# Mutating a nanobody against a putative quinol monooxygenase

The starting design is a 119-residue nanobody that sits against its target, a putative bacterial quinol monooxygenase, mainly through its CDR3 loop.

Target: MSITYSIQFNVRPDQRERFLGLLEGVLDAMRGEPMFHEAVLHRDPADENRFMLYESWEDHDDVLANQLGRPYRQAWHQALDEILA

Starting binder: QVKLQESGGGLVQPGESLTLSCAVSVRSFSSYNLGWYRQAPGKQREMVASITSDGSTTYLDSVKGRFTVSRDNTKNTVKLQMNSLKPEDTAIYYCNAALDPSPLGPAYWGQGTQVTVSS

Numbering runs sequentially along each chain and follows no antibody scheme. All structures and binding effects here come from computation, with nothing measured.

Binder residues D100 to P103 lie across the target strands that carry Y5, I7 and E55. Binder L104 nestles among target L23, V26, M30, L53, E55 and W76, while binder A107 and Y108 meet a target helix at H77 and D81. From the framework, Y37, M47 and W109 reach target L64, A65 and G69, respectively.

Each design changes the template, meaning the best binder so far.

## Design 1: P103->K

Problem: Could P103->K weaken the interaction with the target?

Solution: Yes, it is predicted to weaken it greatly. The proline rests against target Y5, E55 and V63, and its backbone hydrogen-bonds to R73 and H77. With lysine, no reliable binding arrangement emerges, perhaps because the loop needs the ring's rigidity.

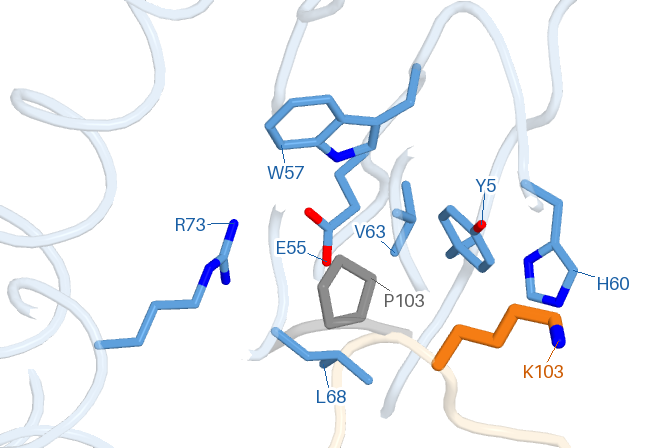
P103->K laid onto the template's pose, with the old side chain gray, the new one orange and target residues, including Y5, E55 and V63, blue. Each close-up shows one of several predicted models, with close polar atoms joined by dashes; only those that persist from model to model count as bonds in the text.

## Design 2: D100->S

Problem: Should we expect D100->S to leave binding intact, or change it?

Solution: Expect it to stay about the same. Aspartate lies against target I7, which the shorter serine only grazes, so this contact seems to contribute little. The template keeps D100.

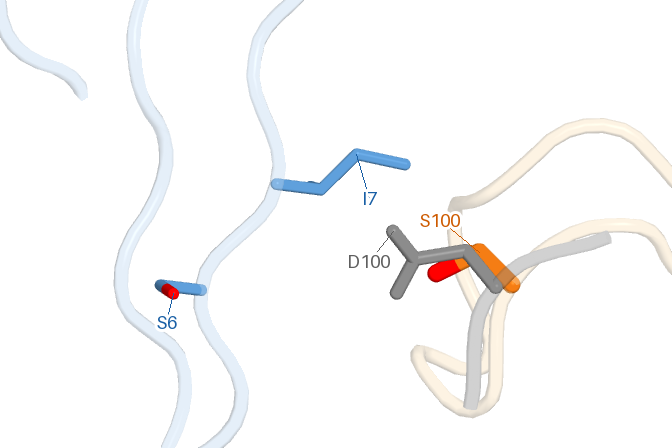
D100->S beside target S6 and I7.

## Design 3: A98->R

Problem: Any binding penalty from A98->R?

Solution: None; the prediction is a large bonus. Alanine makes no lasting target contact, whereas arginine reaches target L68, and binder M47 gains contact with target L64. No salt bridge appears, so the benefit probably comes from a long side chain filling a gap. This design becomes the template.

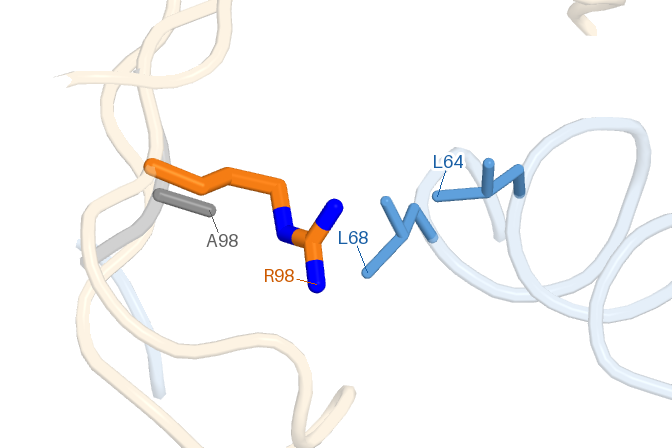
A98->R beside target L64 and L68.

## Design 4: Y108->R

Problem: Does Y108->R weaken or strengthen the binder's grip?

Solution: It weakens the predicted grip. Tyrosine both hydrogen-bonds to target D81 and leans against it. Arginine forms a salt bridge instead, and binder L104 loses touch with target L23. Pairing charges apparently fails to replace the ring's fit.

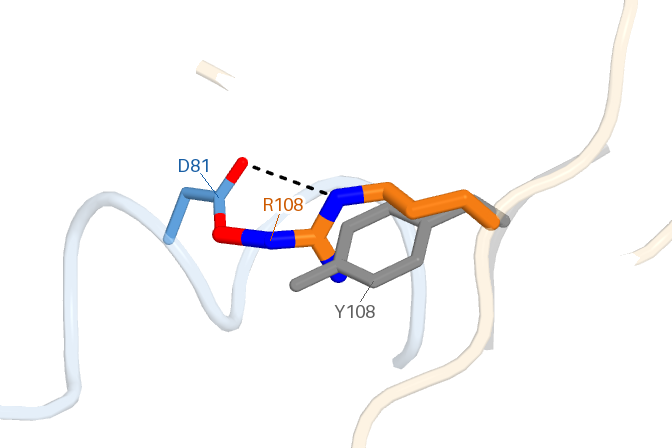
Y108->R beside target D81.

## Design 5: R98->S

Problem: Is the R98->S variant a weaker or stronger partner?

Solution: Much weaker, as modelled. Serine gives up arginine's contact with target L68 and finds no steady substitute. Both alanine and serine fall short here, which suggests that reach matters.

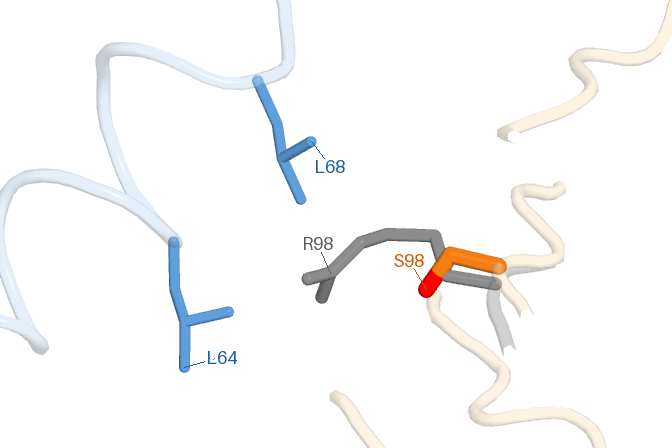
R98->S near target L64 and L68.

## Design 6: P103->E

Problem: How does the P103->E variant bind compared with the template?

Solution: It is predicted to bind far more weakly. Without proline against target Y5, E55 and V63, the binder cannot be placed with confidence. Both charges fare badly here, pointing to the loss of proline's shape as the likely cause.

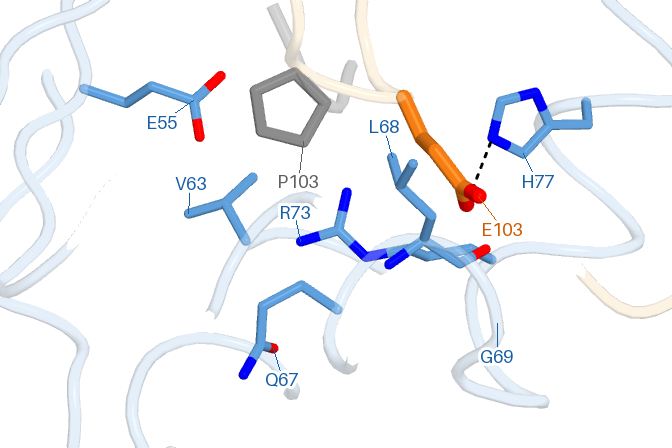
P103->E with target E55, V63, R73 and H77.

## Design 7: Y108->K

Problem: Could Y108->K weaken the interaction?

Solution: Yes, weaker binding is expected. Like arginine, lysine trades tyrosine's packing and hydrogen bond for a salt bridge with target D81. Binder G105 gains a backbone hydrogen bond to target H77, but binder S102 and L104 lose target Y5 and L23, respectively. Tyrosine may help seat the whole loop.

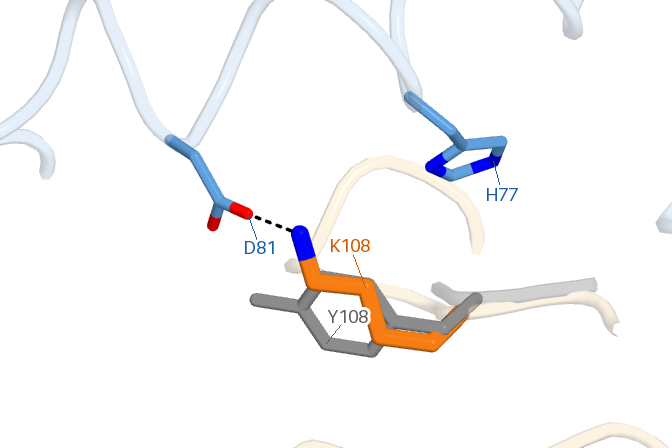
Y108->K beside target H77 and D81.

## Design 8: A107->D

Problem: Should A107->D leave binding intact, or change it?

Solution: It changes predicted binding for the worse. Aspartate still touches target H77, binder G105 adds a backbone hydrogen bond there, and binder Y37 reaches target L68. However, binder P101 and S102 come away from target Y5, and binder L104 from target L23. The larger side chain may nudge the loop out of place.

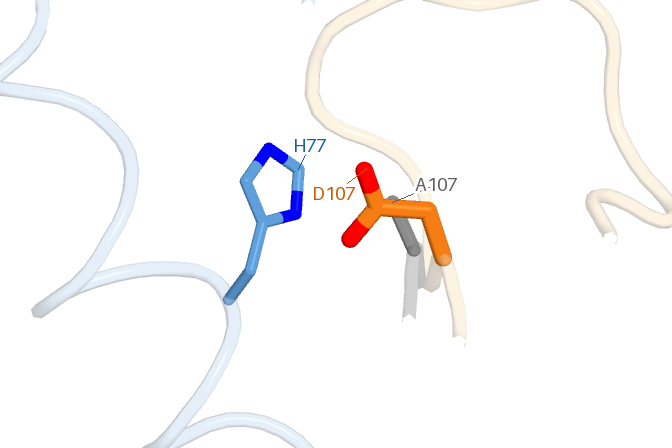
A107->D beside target H77.

## Design 9: A107->N

Problem: Any binding penalty from A107->N?

Solution: Yes, a penalty is predicted. Contact with target H77 persists, and binder G105 again bonds to it, but binder P106 and Y108 lose their packing against target L80 and D81, respectively. Since asparagine is neutral, size or polarity explains both results at this position more plausibly than charge.

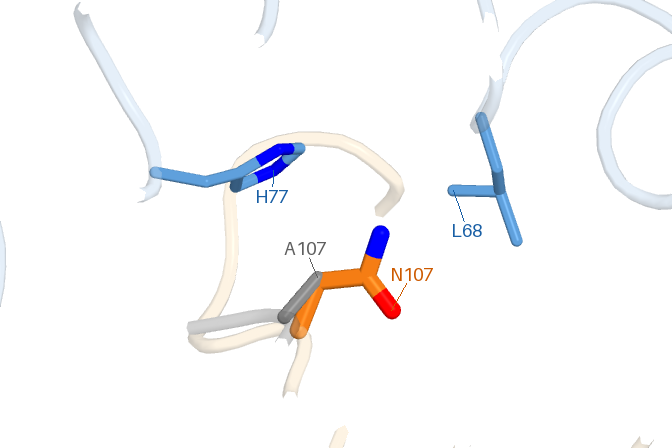
A107->N beside target L68 and H77.

## Design 10: L104->W

Problem: Does L104->W loosen or tighten the grip on the target?

Solution: It loosens the modelled grip sharply. Leucine fits a largely hydrophobic pocket that includes target L23, V26, M30 and L53, with a backbone hydrogen bond to W76. The tryptophan variant finds no convincing placement, probably because its double ring is too bulky.

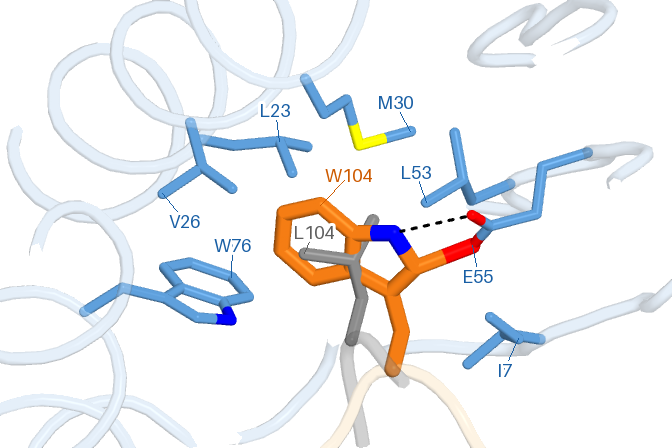
L104->W with target L23, V26, M30, L53 and W76.

## Design 11: D100->E

Problem: Does D100->E make a weaker or stronger partner?

Solution: Neither, by the prediction. Glutamate keeps the charge and rests on target I7 as aspartate does. Together with the serine result, this suggests a tolerant position. D100 stays.

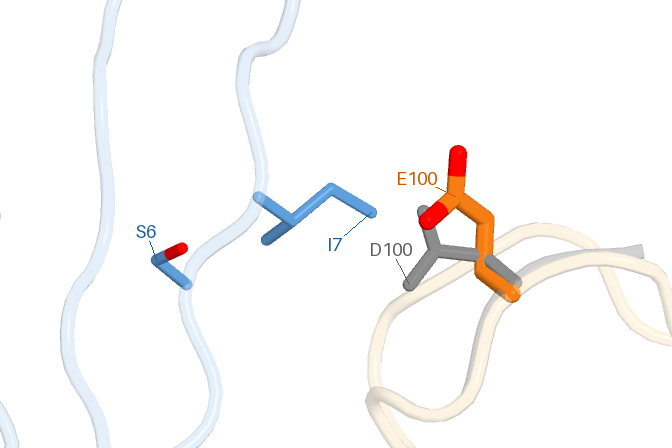
D100->E beside target S6 and I7.

## Design 12: S102->V

Problem: How does binding with S102->V compare with the template's?

Solution: It is computed to be much weaker. Serine tucks against target Y5 and I7 and hydrogen-bonds to E55. With valine, the binder sits differently and this residue meets target H60 and L64 instead. A branched side chain with no hydroxyl seems ill suited to the original spot.

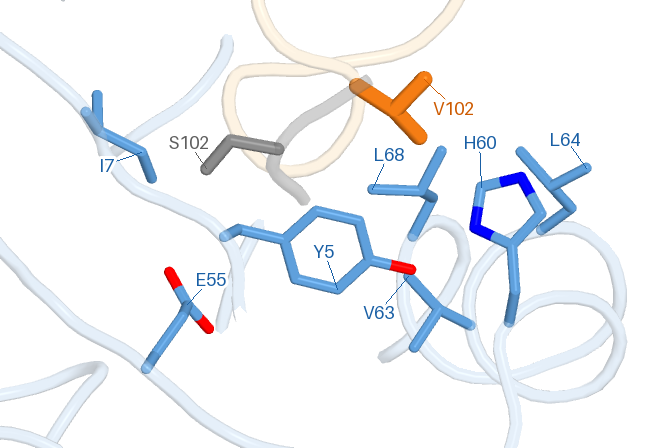
S102->V with target Y5, I7, E55, H60 and L64.

## Design 13: L104->E

Problem: Could L104->E weaken the interaction?

Solution: Unlikely; it is predicted to strengthen it. Glutamate gives up target L23 and M30 but keeps V26, L53 and W76, including the backbone hydrogen bond, and adds a salt bridge to R73. Binder P103 now rests against target R73 instead of hydrogen-bonding to it.

A charge is usually costly in such a greasy pocket, especially close to the target's negative E55, but the salt bridge seems to outweigh that cost. The template now carries R98 and E104.

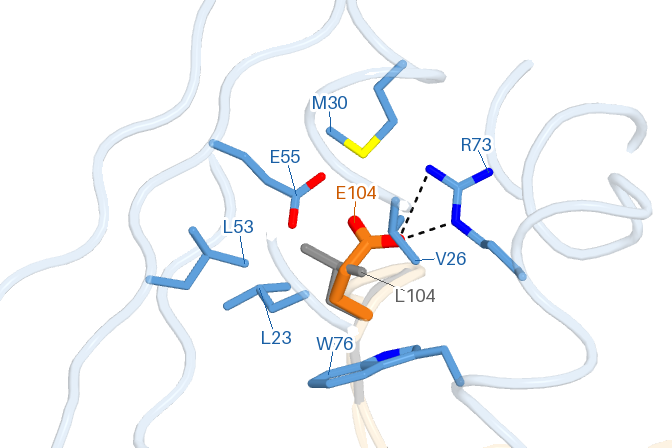
L104->E among target V26, L53, E55, R73 and W76.

## Design 14: E104->V

Problem: Should we expect E104->V to preserve binding, or change it?

Solution: Expect a large change for the worse. Valine touches target F9, L53, E55 and W76 but loses V26 and the R73 salt bridge. Binder P103 regains its hydrogen bond to target R73, apparently without making up the loss. Being hydrophobic does not seem enough here.

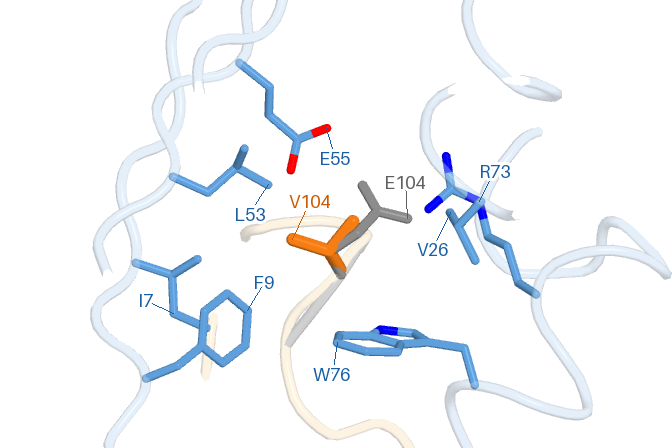
E104->V with target F9, V26, L53, R73 and W76.

## Design 15: S102->D

Problem: Any binding penalty from S102->D?

Solution: Yes, there is a computed penalty. Aspartate still meets target Y5 and I7, and binder E104 gains packing, but binder D100, P101 and P103 lose target I7, Y5 and E55, respectively. Extra bulk, or another negative charge near target E55, may unsettle the loop.

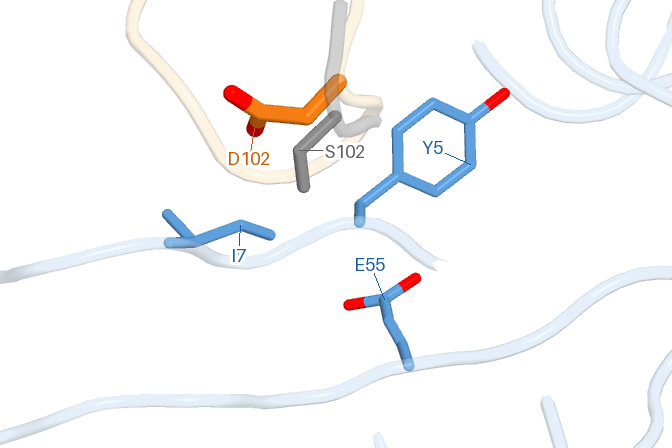
S102->D beside target Y5, I7 and E55.

## Design 16: S102->L

Problem: Does S102->L weaken or strengthen the grip?

Solution: It greatly weakens the predicted grip. Leucine keeps target Y5 but trades I7 for L64 and L68. Its neighbours rearrange: binder P101 moves from target Y5 to I7, and binder E104 loses target V26. Every replacement tried for this serine is larger and does worse, which suggests limited room.

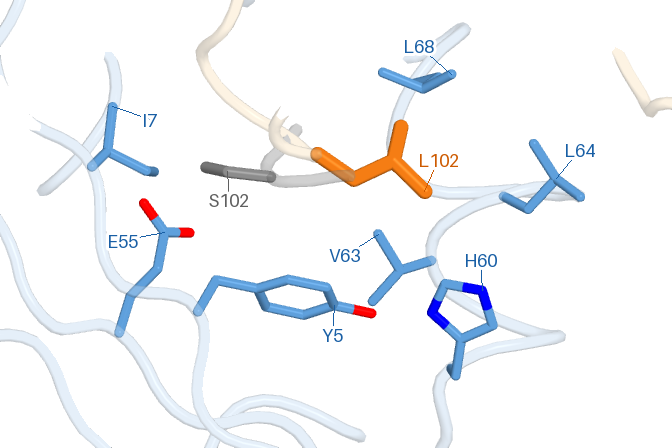
S102->L with target Y5, I7, L64 and L68.

## Design 17: N96->K

Problem: Is the N96->K variant a weaker or stronger partner?

Solution: Far weaker, by the prediction. Asparagine only brushes target L68, and lysine has no stable target contact, yet the binder shifts. Its Y37 and M47 lose their hydrogen bonds to the backbone of target L64 and A65. Binder R27 reaches target D81 but also nears the like-charged R12. A residue with little direct contact can apparently influence how the framework sits.

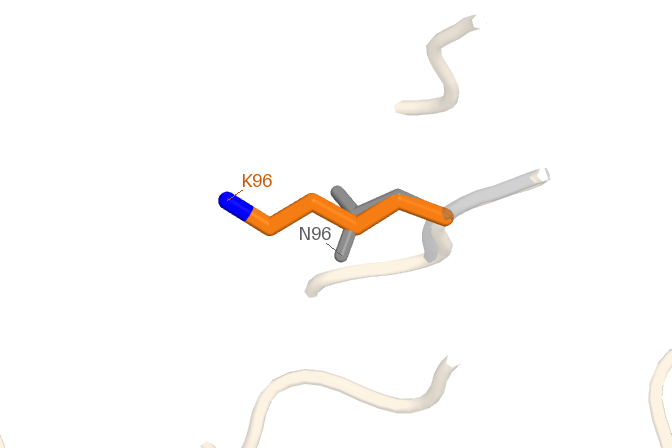
N96->K with the template laid onto the new pose and no target residue close enough to draw.

## Design 18: P101->R

Problem: How does the P101->R variant bind relative to the template?

Solution: It is expected to bind more weakly. Both residues lie against target Y5, so the contacts do not explain the difference. Lost loop stiffness is one possibility.

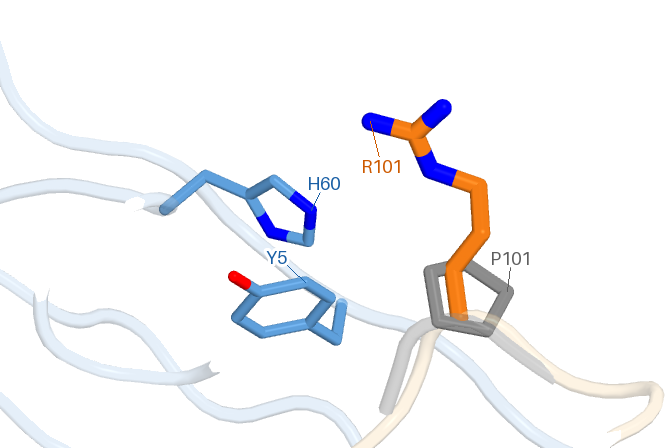
P101->R beside target Y5 and H60.

## Design 19: E104->Y

Problem: Could E104->Y weaken the interaction?

Solution: Yes, the predicted loss is large. Tyrosine cannot supply glutamate's salt bridge with target R73, and no dependable complex emerges. As with tryptophan, the pocket by target V26, L53 and W76 probably cannot accommodate a large ring.

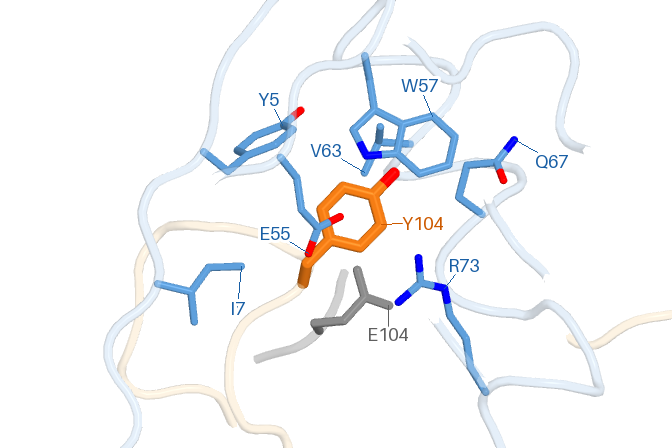
E104->Y with target Y5, I7, E55, W57 and R73.

## The final design and what this target wants

The best design is design 13, which combines A98->R and L104->E. It is predicted to bind far better than the start, through a confidently modelled interface.

Final binder: QVKLQESGGGLVQPGESLTLSCAVSVRSFSSYNLGWYRQAPGKQREMVASITSDGSTTYLDSVKGRFTVSRDNTKNTVKLQMNSLKPEDTAIYYCNARLDPSPEGPAYWGQGTQVTVSS

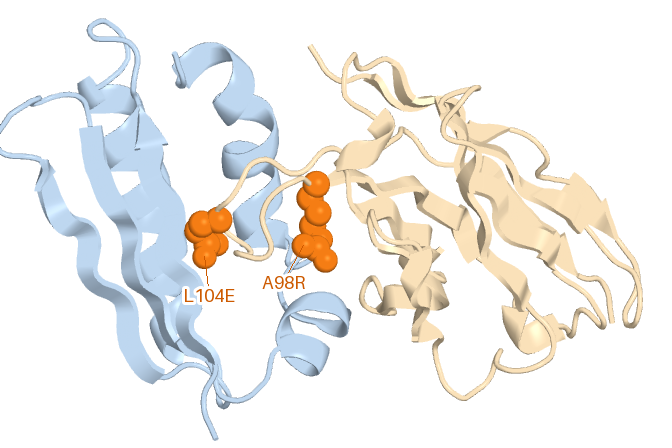
The final complex, with the target pale blue, the binder pale orange and the side chains from A98->R and L104->E as orange spheres.

The predictions favor an interface carried by CDR3, with framework support around target L64 to R70. At binder position 98, they prefer arginine, long enough to reach target L68. At 104, they prefer glutamate, which packs in the pocket and pairs with target R73. Leucine comes next, while valine and large aromatics do poorly.

They also favor keeping the binder's prolines at 101 and 103, a small serine at 102, a compact alanine at 107 against target H77, and tyrosine at 108 against target D81. Binder position 100 accepts aspartate, serine or glutamate.

In the binder, the predictions argue against larger side chains at 102 and 107, either charge at 103, short residues at 98, lysine at 96, and exchanging Y108 for a positive charge, even though that creates a salt bridge.